# Shaping a minibinder for an Lrp/AsnC family regulator

The target is an Lrp/AsnC family transcriptional regulator from Sphingomonadales.

Target sequence: MDRIDEAILKHLSINARAPVNQIAGEVGLSPSACTRRIQALEASGHIQGYSARLGLRRLGYSVTAMVDITLGTEVDEDLARFEAAVGQIDGIVECALVSGGYDYRLKVLCRDLDDYERLHREAMGRLPGVVKISSSFVLRSVPTRSEADALFGGAR

Starting binder sequence: NEDREEAKELIKLLMEHFEKLFKRMLEYYGKSIEVDFKFKGADSEELEELQKRWEKIKKEEKEKLKQ

Predicted starting complex, target first:
């Protein structure tokens, strides 16, 4: 992976719908050469996919919570069972095993507080091994720099 | 702006629904799972009030479970 590939990744991370001709011109390639490089980045796994950023409140999801989960036991089989169960719950959109005072941090999306109570009772409270659930409601999201800025920022 | 109005609306909903909703959650779980909520981190009189109400509810429900 060279500097041209990094520039392609930076452009795509900002706007994946940018026309290939536009990207090619900005990185100094013909359109066909740029297409070949993008396809190689996809095939190698440097690009794992594309998705849209969704306007959650406009889609009816007005409650976001960050949830800290503590398990009673932490052997590998218990972790795997918990993680598999999390993967089956639609409202859980992020799950991380963390080092710290609790085991997992979840991000959950709900339509409203009644939906949050339902998700808590019917899903999170039924996750295997859970002994503590501590929730904080997200009041606002603060804009941050992109992944491309972290990976390729400041380099020309 | 829009984000500040959204935060105010969520806080208002929490103030209106807090006691009933969170009491039901504590009663549902009983002693099997410890349930907690954090209302700290913003400079808001409403969030401080929510934290006080939550601590009171936890104490009251904990006393019931000793029965």
């Amino acid at each position: 992976m060279d500097r041209i590939d990094e520039a392609i990744l930076k452009h795509l991370s900002i706007n994946a719908r940018a026309p290939v001709n536009q990207i090619a011109g900005e990185v100094g390639l013909s359109p066909s050469a740029c297409t070949r490089r993008i396809q190689a980045l996809e095939a190698s796994g440097h690009i794992q996919g594309y998705s849209a950023r969704l306007g959650l409140r406009r889609l009816g999801y007005s409650v976001t919570a960050m949830v800290d989960i503590t398990l009673g036991t932490e052997v590998d089989e218990d972790l795997a069972r918990f993680e598999a169960a999390v993967g089956q719950i639609d409202g859980i959109v992020e799950c991380a095993l963390v080092s710290g005072g609790y085991d997992y941090r979840l991000k959950v999306l709900c339509r409203d507080l009644d939906d949050y109570e339902r998700l808590h009772r019917e899903a999170m409270g039924r996750l295997p091994g859970v002994v503590k659930i501590s929730s904080s409601f997200v009041l606002r999201s603060v804009p941050t720099r992109s992944e491309a800025d972290a990976l390729f920022g400041g380099a020309r | 702006n829009e984000d500040r109005e959204e935060a105010k609306e969520l806080i208002k909903l929490l103030m209106e629904h807090f006691e009933k909703l969170f009491k039901r959650m504590l009663e549902y779980y009983g002693k099997s799972i410890e349930v907690d909520f954090k209302f700290k981190g913003a400079d808001s009189e409403e969030l401080e009030e929510l934290q006080k109400r939550w601590e009171k509810i936890k104490k009251e429900e904990k006393e019931k479970l000793k029965q």

Every structure and binding outcome here comes from computation, not measurement.

## The binder's first helix and its strand

Binder M25, in the first helix, rests against target E117 and H120. Can we make M25→L without losing predicted binding? Yes, binding is expected to improve, and this variant becomes the incumbent, the design we build on. Leucine keeps both contacts and adds target R121, so its branched tip probably fits this stretch of target helix better.

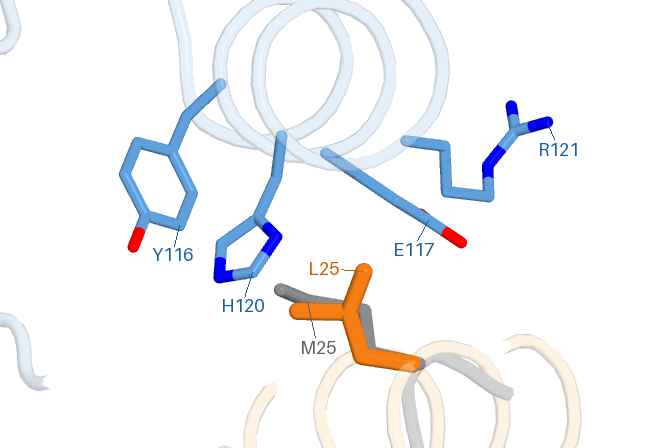
M25→L beside target E117, H120 and R121, with the old side chain gray, the new one orange and target residues blue. The close-ups each come from a single predicted structure, whose polar contacts are dashed; the text goes by what most predictions agree on, which may be fewer bonds.

Binder L13 only grazes target L113. How does L13→Y compare with the incumbent? The two match closely in predicted affinity, so leucine stays. Tyrosine lies against target L113 and hydrogen-bonds to its backbone, while binder L10 meets target L139. Extra contacts need not bring an advantage.

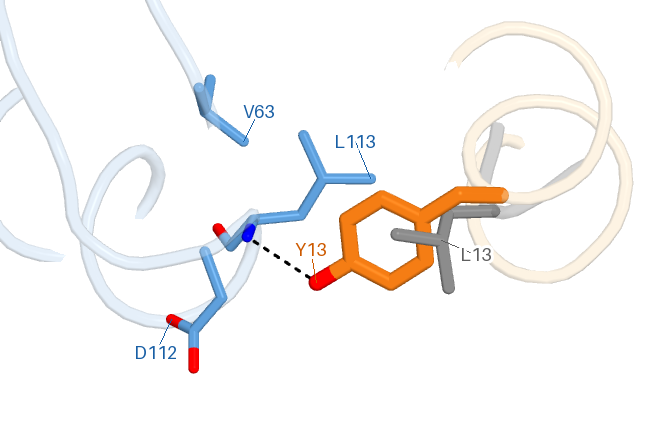
L13→Y with target V63, D112 and L113.

Binder A7, early in the helix, touches target L139. Should we prioritize A7→V? There is no particular reason to, as modelled binding is about the same. Valine touches the same leucine, as does binder L10, but alanine seems to suffice and is kept.

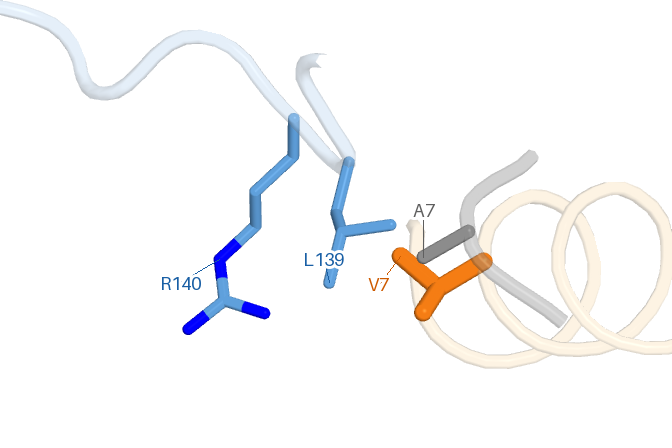
A7→V with target L139 and R140.

On the binder's strand, E34 makes backbone hydrogen bonds with target V131 and I133, and lies against target K132 in a salt bridge. Is E34→D safe to order? Yes, predicted binding holds steady, though the incumbent stays. The shorter aspartate loses the salt bridge and keeps the rest, suggesting that this charge pair contributes little.

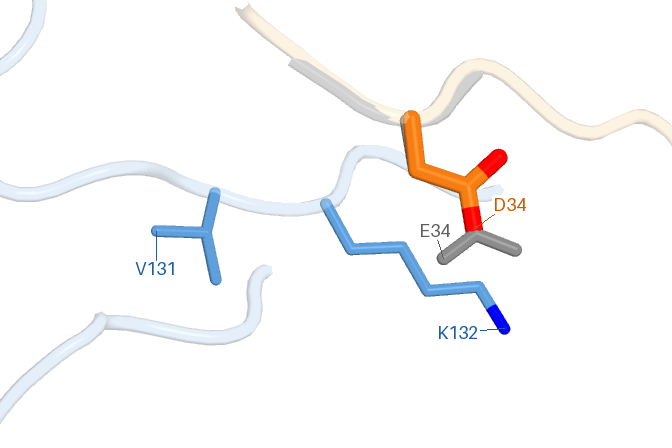
E34→D with target V131 and K132.

Back on the helix, binder L21 contacts target L113 and E117. How does L21→I measure up? It outperforms the incumbent in predicted binding and takes its place. Isoleucine has the same partners, so the contacts do not explain the gain, though moving the branch nearer the backbone may subtly improve the fit.

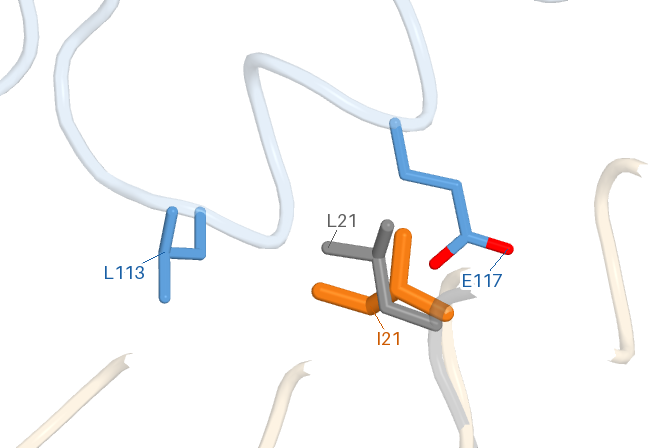
L21→I with target L113 and E117.

Binder L14 nestles against target L113 and F137. Does L14→P deserve priority? No, computed binding falls, and we keep leucine. Proline loses target F137, the salt bridge from binder E6 to target R57 breaks, and binder A7 leaves target L139. New contacts from binder H17 to target L113 and D114 do not compensate. Proline lacks the backbone NH that a helix uses for hydrogen bonding, so it probably distorts this one.

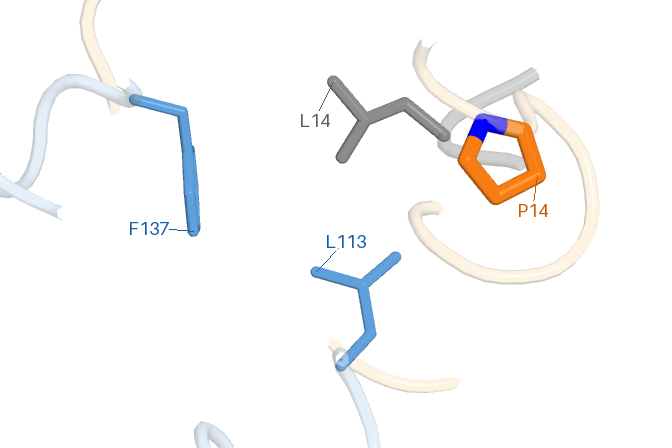
L14→P with target L113 and F137.

## Around target H120 and the basic side chains

Binder V35 reaches from the strand to target H120. Can we order V35→I without worry? Yes, binding is predicted to hold steady. Isoleucine meets the same histidine, and its extra carbon apparently finds nothing useful to do, so valine stays.

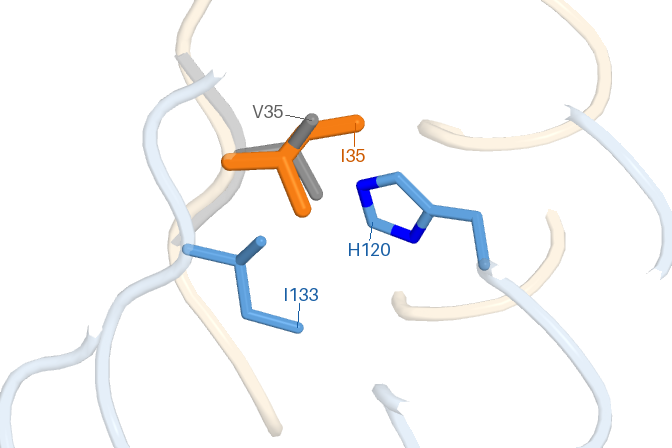
V35→I with target H120 and I133.

Binder Y28, late in the first helix, leans on target R121. Where does Y28→W stand against the incumbent? It is about level in modelled affinity and is not adopted. Tryptophan leans on the same arginine, and either ring presumably offers it enough flat surface.

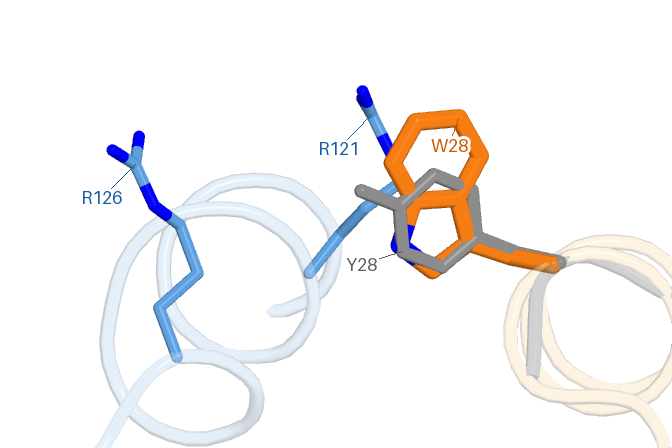
Y28→W with target R121 and R126.

Binder E34 still pairs with the target strand and forms its salt bridge with target K132. With binder I21 now in place, is E34→D worth prioritizing? Not especially, since predicted binding again hardly moves. As before, the backbone bonds survive and the salt bridge goes, which supports the idea that it is dispensable. Glutamate stays.

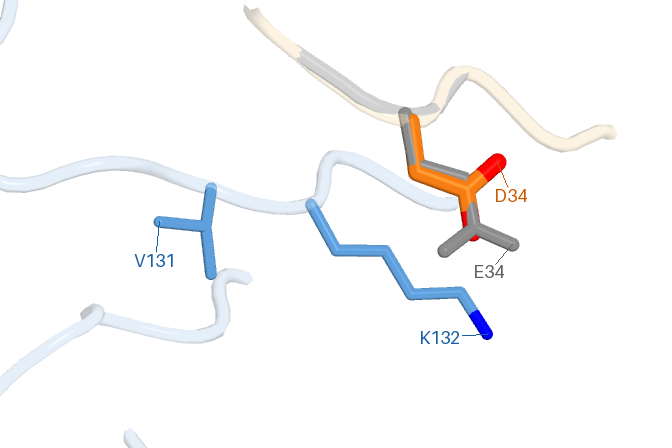
E34→D beside target V131 and K132.

Binder R4, at the start of the helix, sits near another positive charge, target R140. Can we make R4→S at no predicted cost? Yes, computed binding holds, though the incumbent remains. Serine removes the like-charge pairing and makes no lasting target contact, so any repulsion was probably weak.

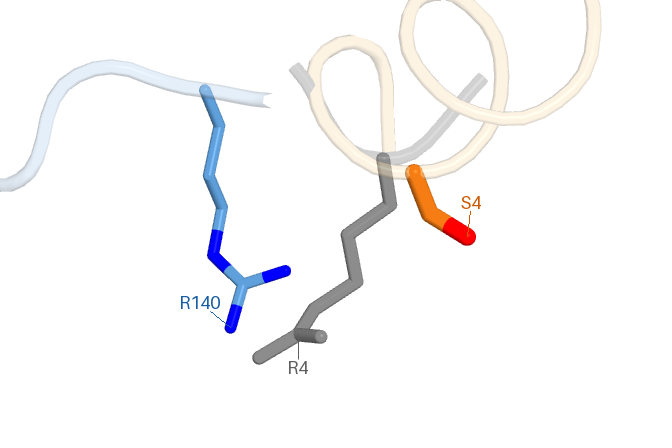
R4→S with target R140.

## The middle of the strand pairing

Binder D36 makes backbone hydrogen bonds with target I133 and S135 and touches target S134. How does D36→H compare? It falls short of the incumbent in predicted affinity and is dropped. Histidine keeps those contacts and adds target K132, which loses its salt bridge to binder E34, while binder F22 meets target F137. Since that bridge seemed dispensable earlier, an awkward fit of the ring is the likelier cause.

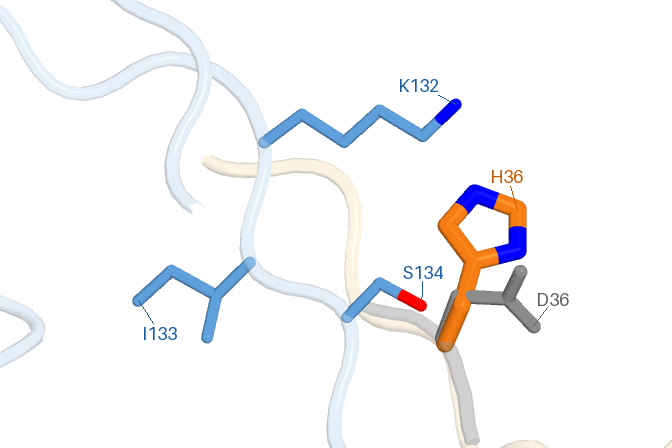
D36→H with target K132, I133 and S134.

Consider that same binder aspartate, beside target S134. Should D36→Y go high on our list? No, predicted binding falls steeply, and aspartate stays. The variant cannot be placed reliably on the target, so we have no new contacts to read. A larger rigid ring may be still harder to accommodate than histidine's.

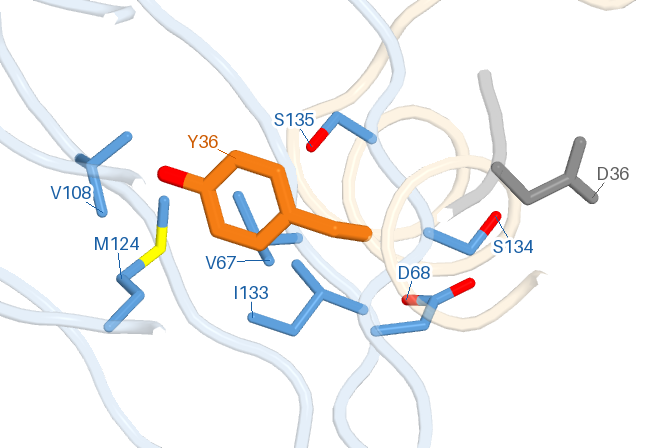
D36→Y laid onto the earlier design's pose, with target residues including D68, I133, S134 and S135.

## The first helix, from its middle to its end

Binder F18 has no persistent contact with the target. Can we order F18→M and expect to keep binding? Yes, binding is predicted to improve, and this is our new incumbent. Methionine reaches target L113 and F137, and binder L10 settles against target L139. A flexible chain probably enters a hydrophobic patch that the rigid ring could not.

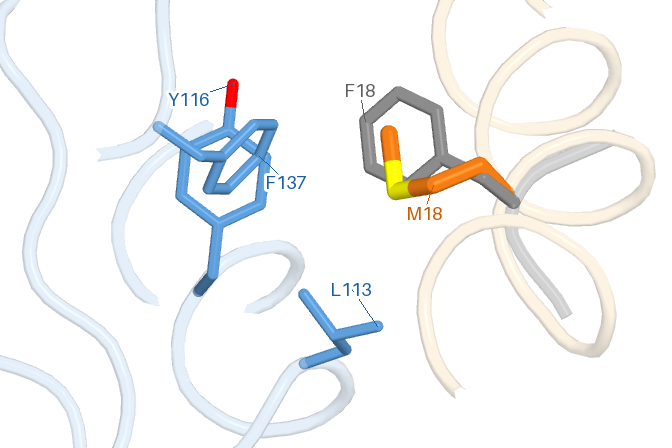
F18→M with target L113, Y116 and F137.

One turn along, binder F22 also lacks a regular target partner. How does F22→M fare? It closely matches the incumbent in modelled binding, so phenylalanine stays. Methionine finds no partner either, and binder R24 no longer lies snugly against target E117. The swap seems to help only where the new chain can reach the target.

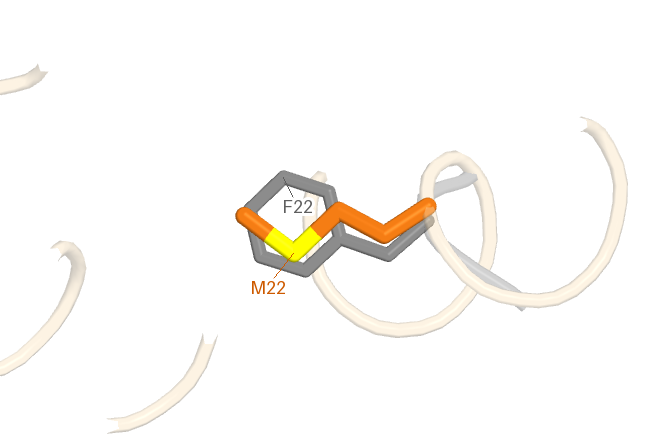
F22→M, with no target residue close enough to draw.

Binder Y29 hydrogen-bonds to both the backbone and side chain of target H120, and presses against that residue and target G125. Is Y29→D one to prioritize? No, computed binding drops sharply, and tyrosine stays. Aspartate still touches target H120 and bonds to its side chain, but loses the backbone bond and target G125. Binder M18 also loses both its target contacts. Tyrosine's long aromatic side chain may therefore help seat the helix.

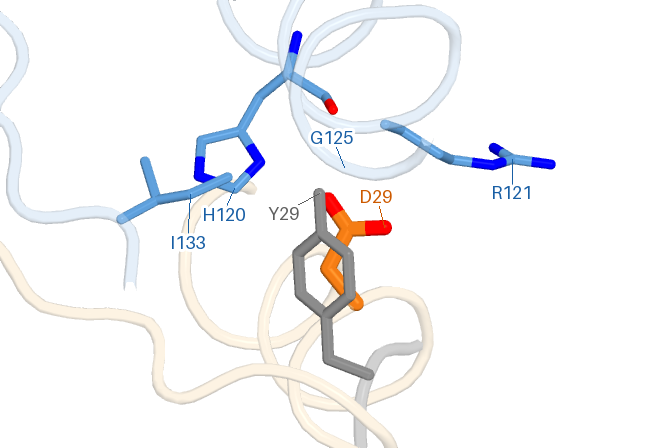
Y29→D with target H120, R121, G125 and I133.

## The strand beside target S134 and S135

Return to binder D36, paired with target I133 and S135 and touching S134. Can we safely order D36→Q? Yes, binding is expected to hold steady, though the incumbent stays. Glutamine keeps these contacts, while binder E34 loses its salt bridge, just as with histidine. Neither that loss nor the missing negative charge seems costly, which points to the rings as the trouble in the other variants here.

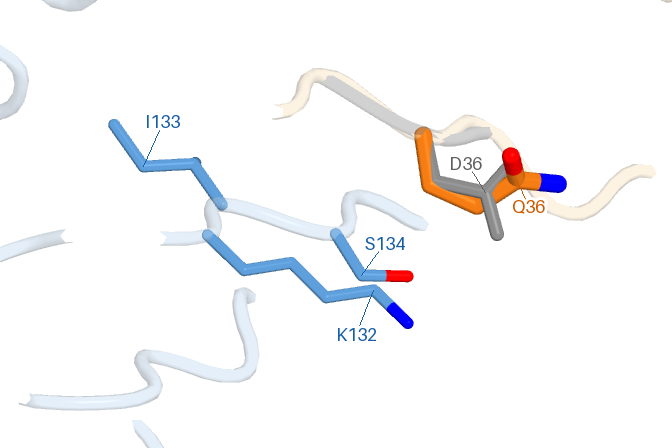
D36→Q with target K132, I133 and S134.

Binder F37 sits among target Y116, S135 and F137. How does F37→Y compare with the incumbent? Predicted affinity is much the same, and we keep phenylalanine. Tyrosine adds a hydrogen bond to target Y116, and binder D36 and K38 gain salt bridges to target K132 and D68, respectively, while binder V35 leaves target H120. The polar gains may merely repay the cost of shedding water.

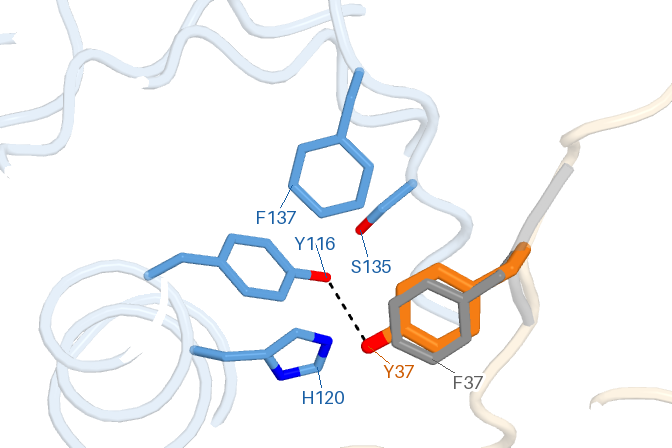
F37→Y with target Y116, H120, S135 and F137.

## Leucines on the binder's two helices

Binder L25 spans target E117, H120 and R121. Should we favor L25→I? No, modelled binding falls, so leucine stays. Isoleucine loses target R121, and binder L47 loses target L139. Of the three side chains tried here, only leucine reaches that arginine, which plausibly explains its advantage.

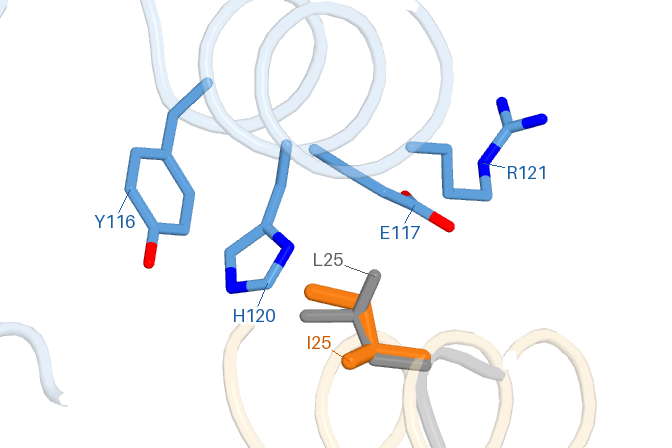
L25→I with target Y116, E117, H120 and R121.

Binder L47, in the second helix, rests on target L139. Can we make L47→Q without sacrificing predicted binding? No, a large drop is expected, and the mutation is discarded. Glutamine makes no lasting target contact, binder E6 no longer rests on target R57, and binder F39 leaves target F137. A new salt bridge from binder K38 to target D68 does not rescue it. A polar group probably unsettles a hydrophobic cluster that supports the interface.

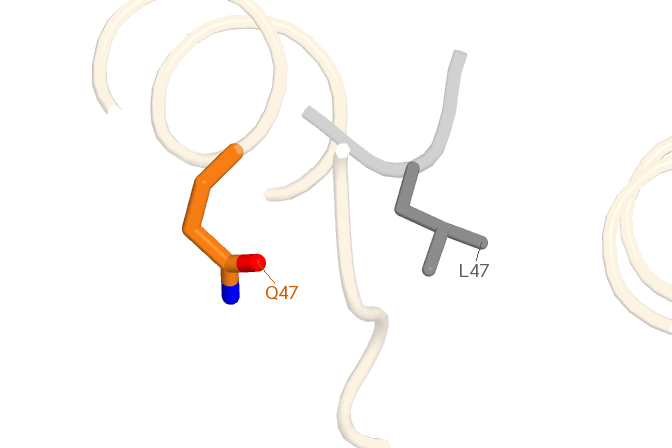
L47→Q, with the old binder laid onto the new pose and no target residue close enough to draw.

## What this target wants from a binder

The best design carries M25→L, L21→I and F18→M. Its interface is modelled with confidence, and it is predicted to bind far better than the start.

Final binder sequence: NEDREEAKELIKLLMEHMEKIFKRLLEYYGKSIEVDFKFKGADSEELEELQKRWEKIKKEEKEKLKQ

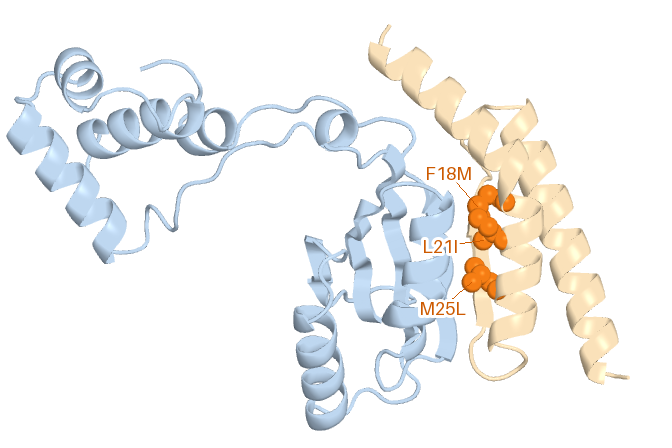
The final complex, with the target pale blue, the binder pale orange and side chains that differ from the start as orange spheres.

The predictions favor a hydrophobic helix face with carefully matched shapes. Binder L14 and a flexible M18 cover target L113 and F137, binder I21 meets target L113 and E117, and binder L25 extends to target R121. Even isomers differ, with isoleucine preferred at binder position 21 and leucine at 25. The predictions also favor keeping binder Y29, with its ring and hydrogen bonds at target H120, and the nonpolar binder L47 against target L139.

Along the strand, binder E34, D36 and K38 pair through their backbones with target V131, I133 and S135, while an aromatic residue at binder position 37 meets target Y116 and F137. Conservative mutations at binder positions 34 to 37 are tolerated, but bring no predicted gain.

The predictions disfavor proline at binder position 14, rings at 36, aspartate at 29 and glutamine at 47. They give no clear reward for extra bulk at 7, 13, 28 or 35, or for the added hydrogen bonds and salt bridges seen here. What they favor is an intact strand pairing beside well-fitted nonpolar side chains on the helix.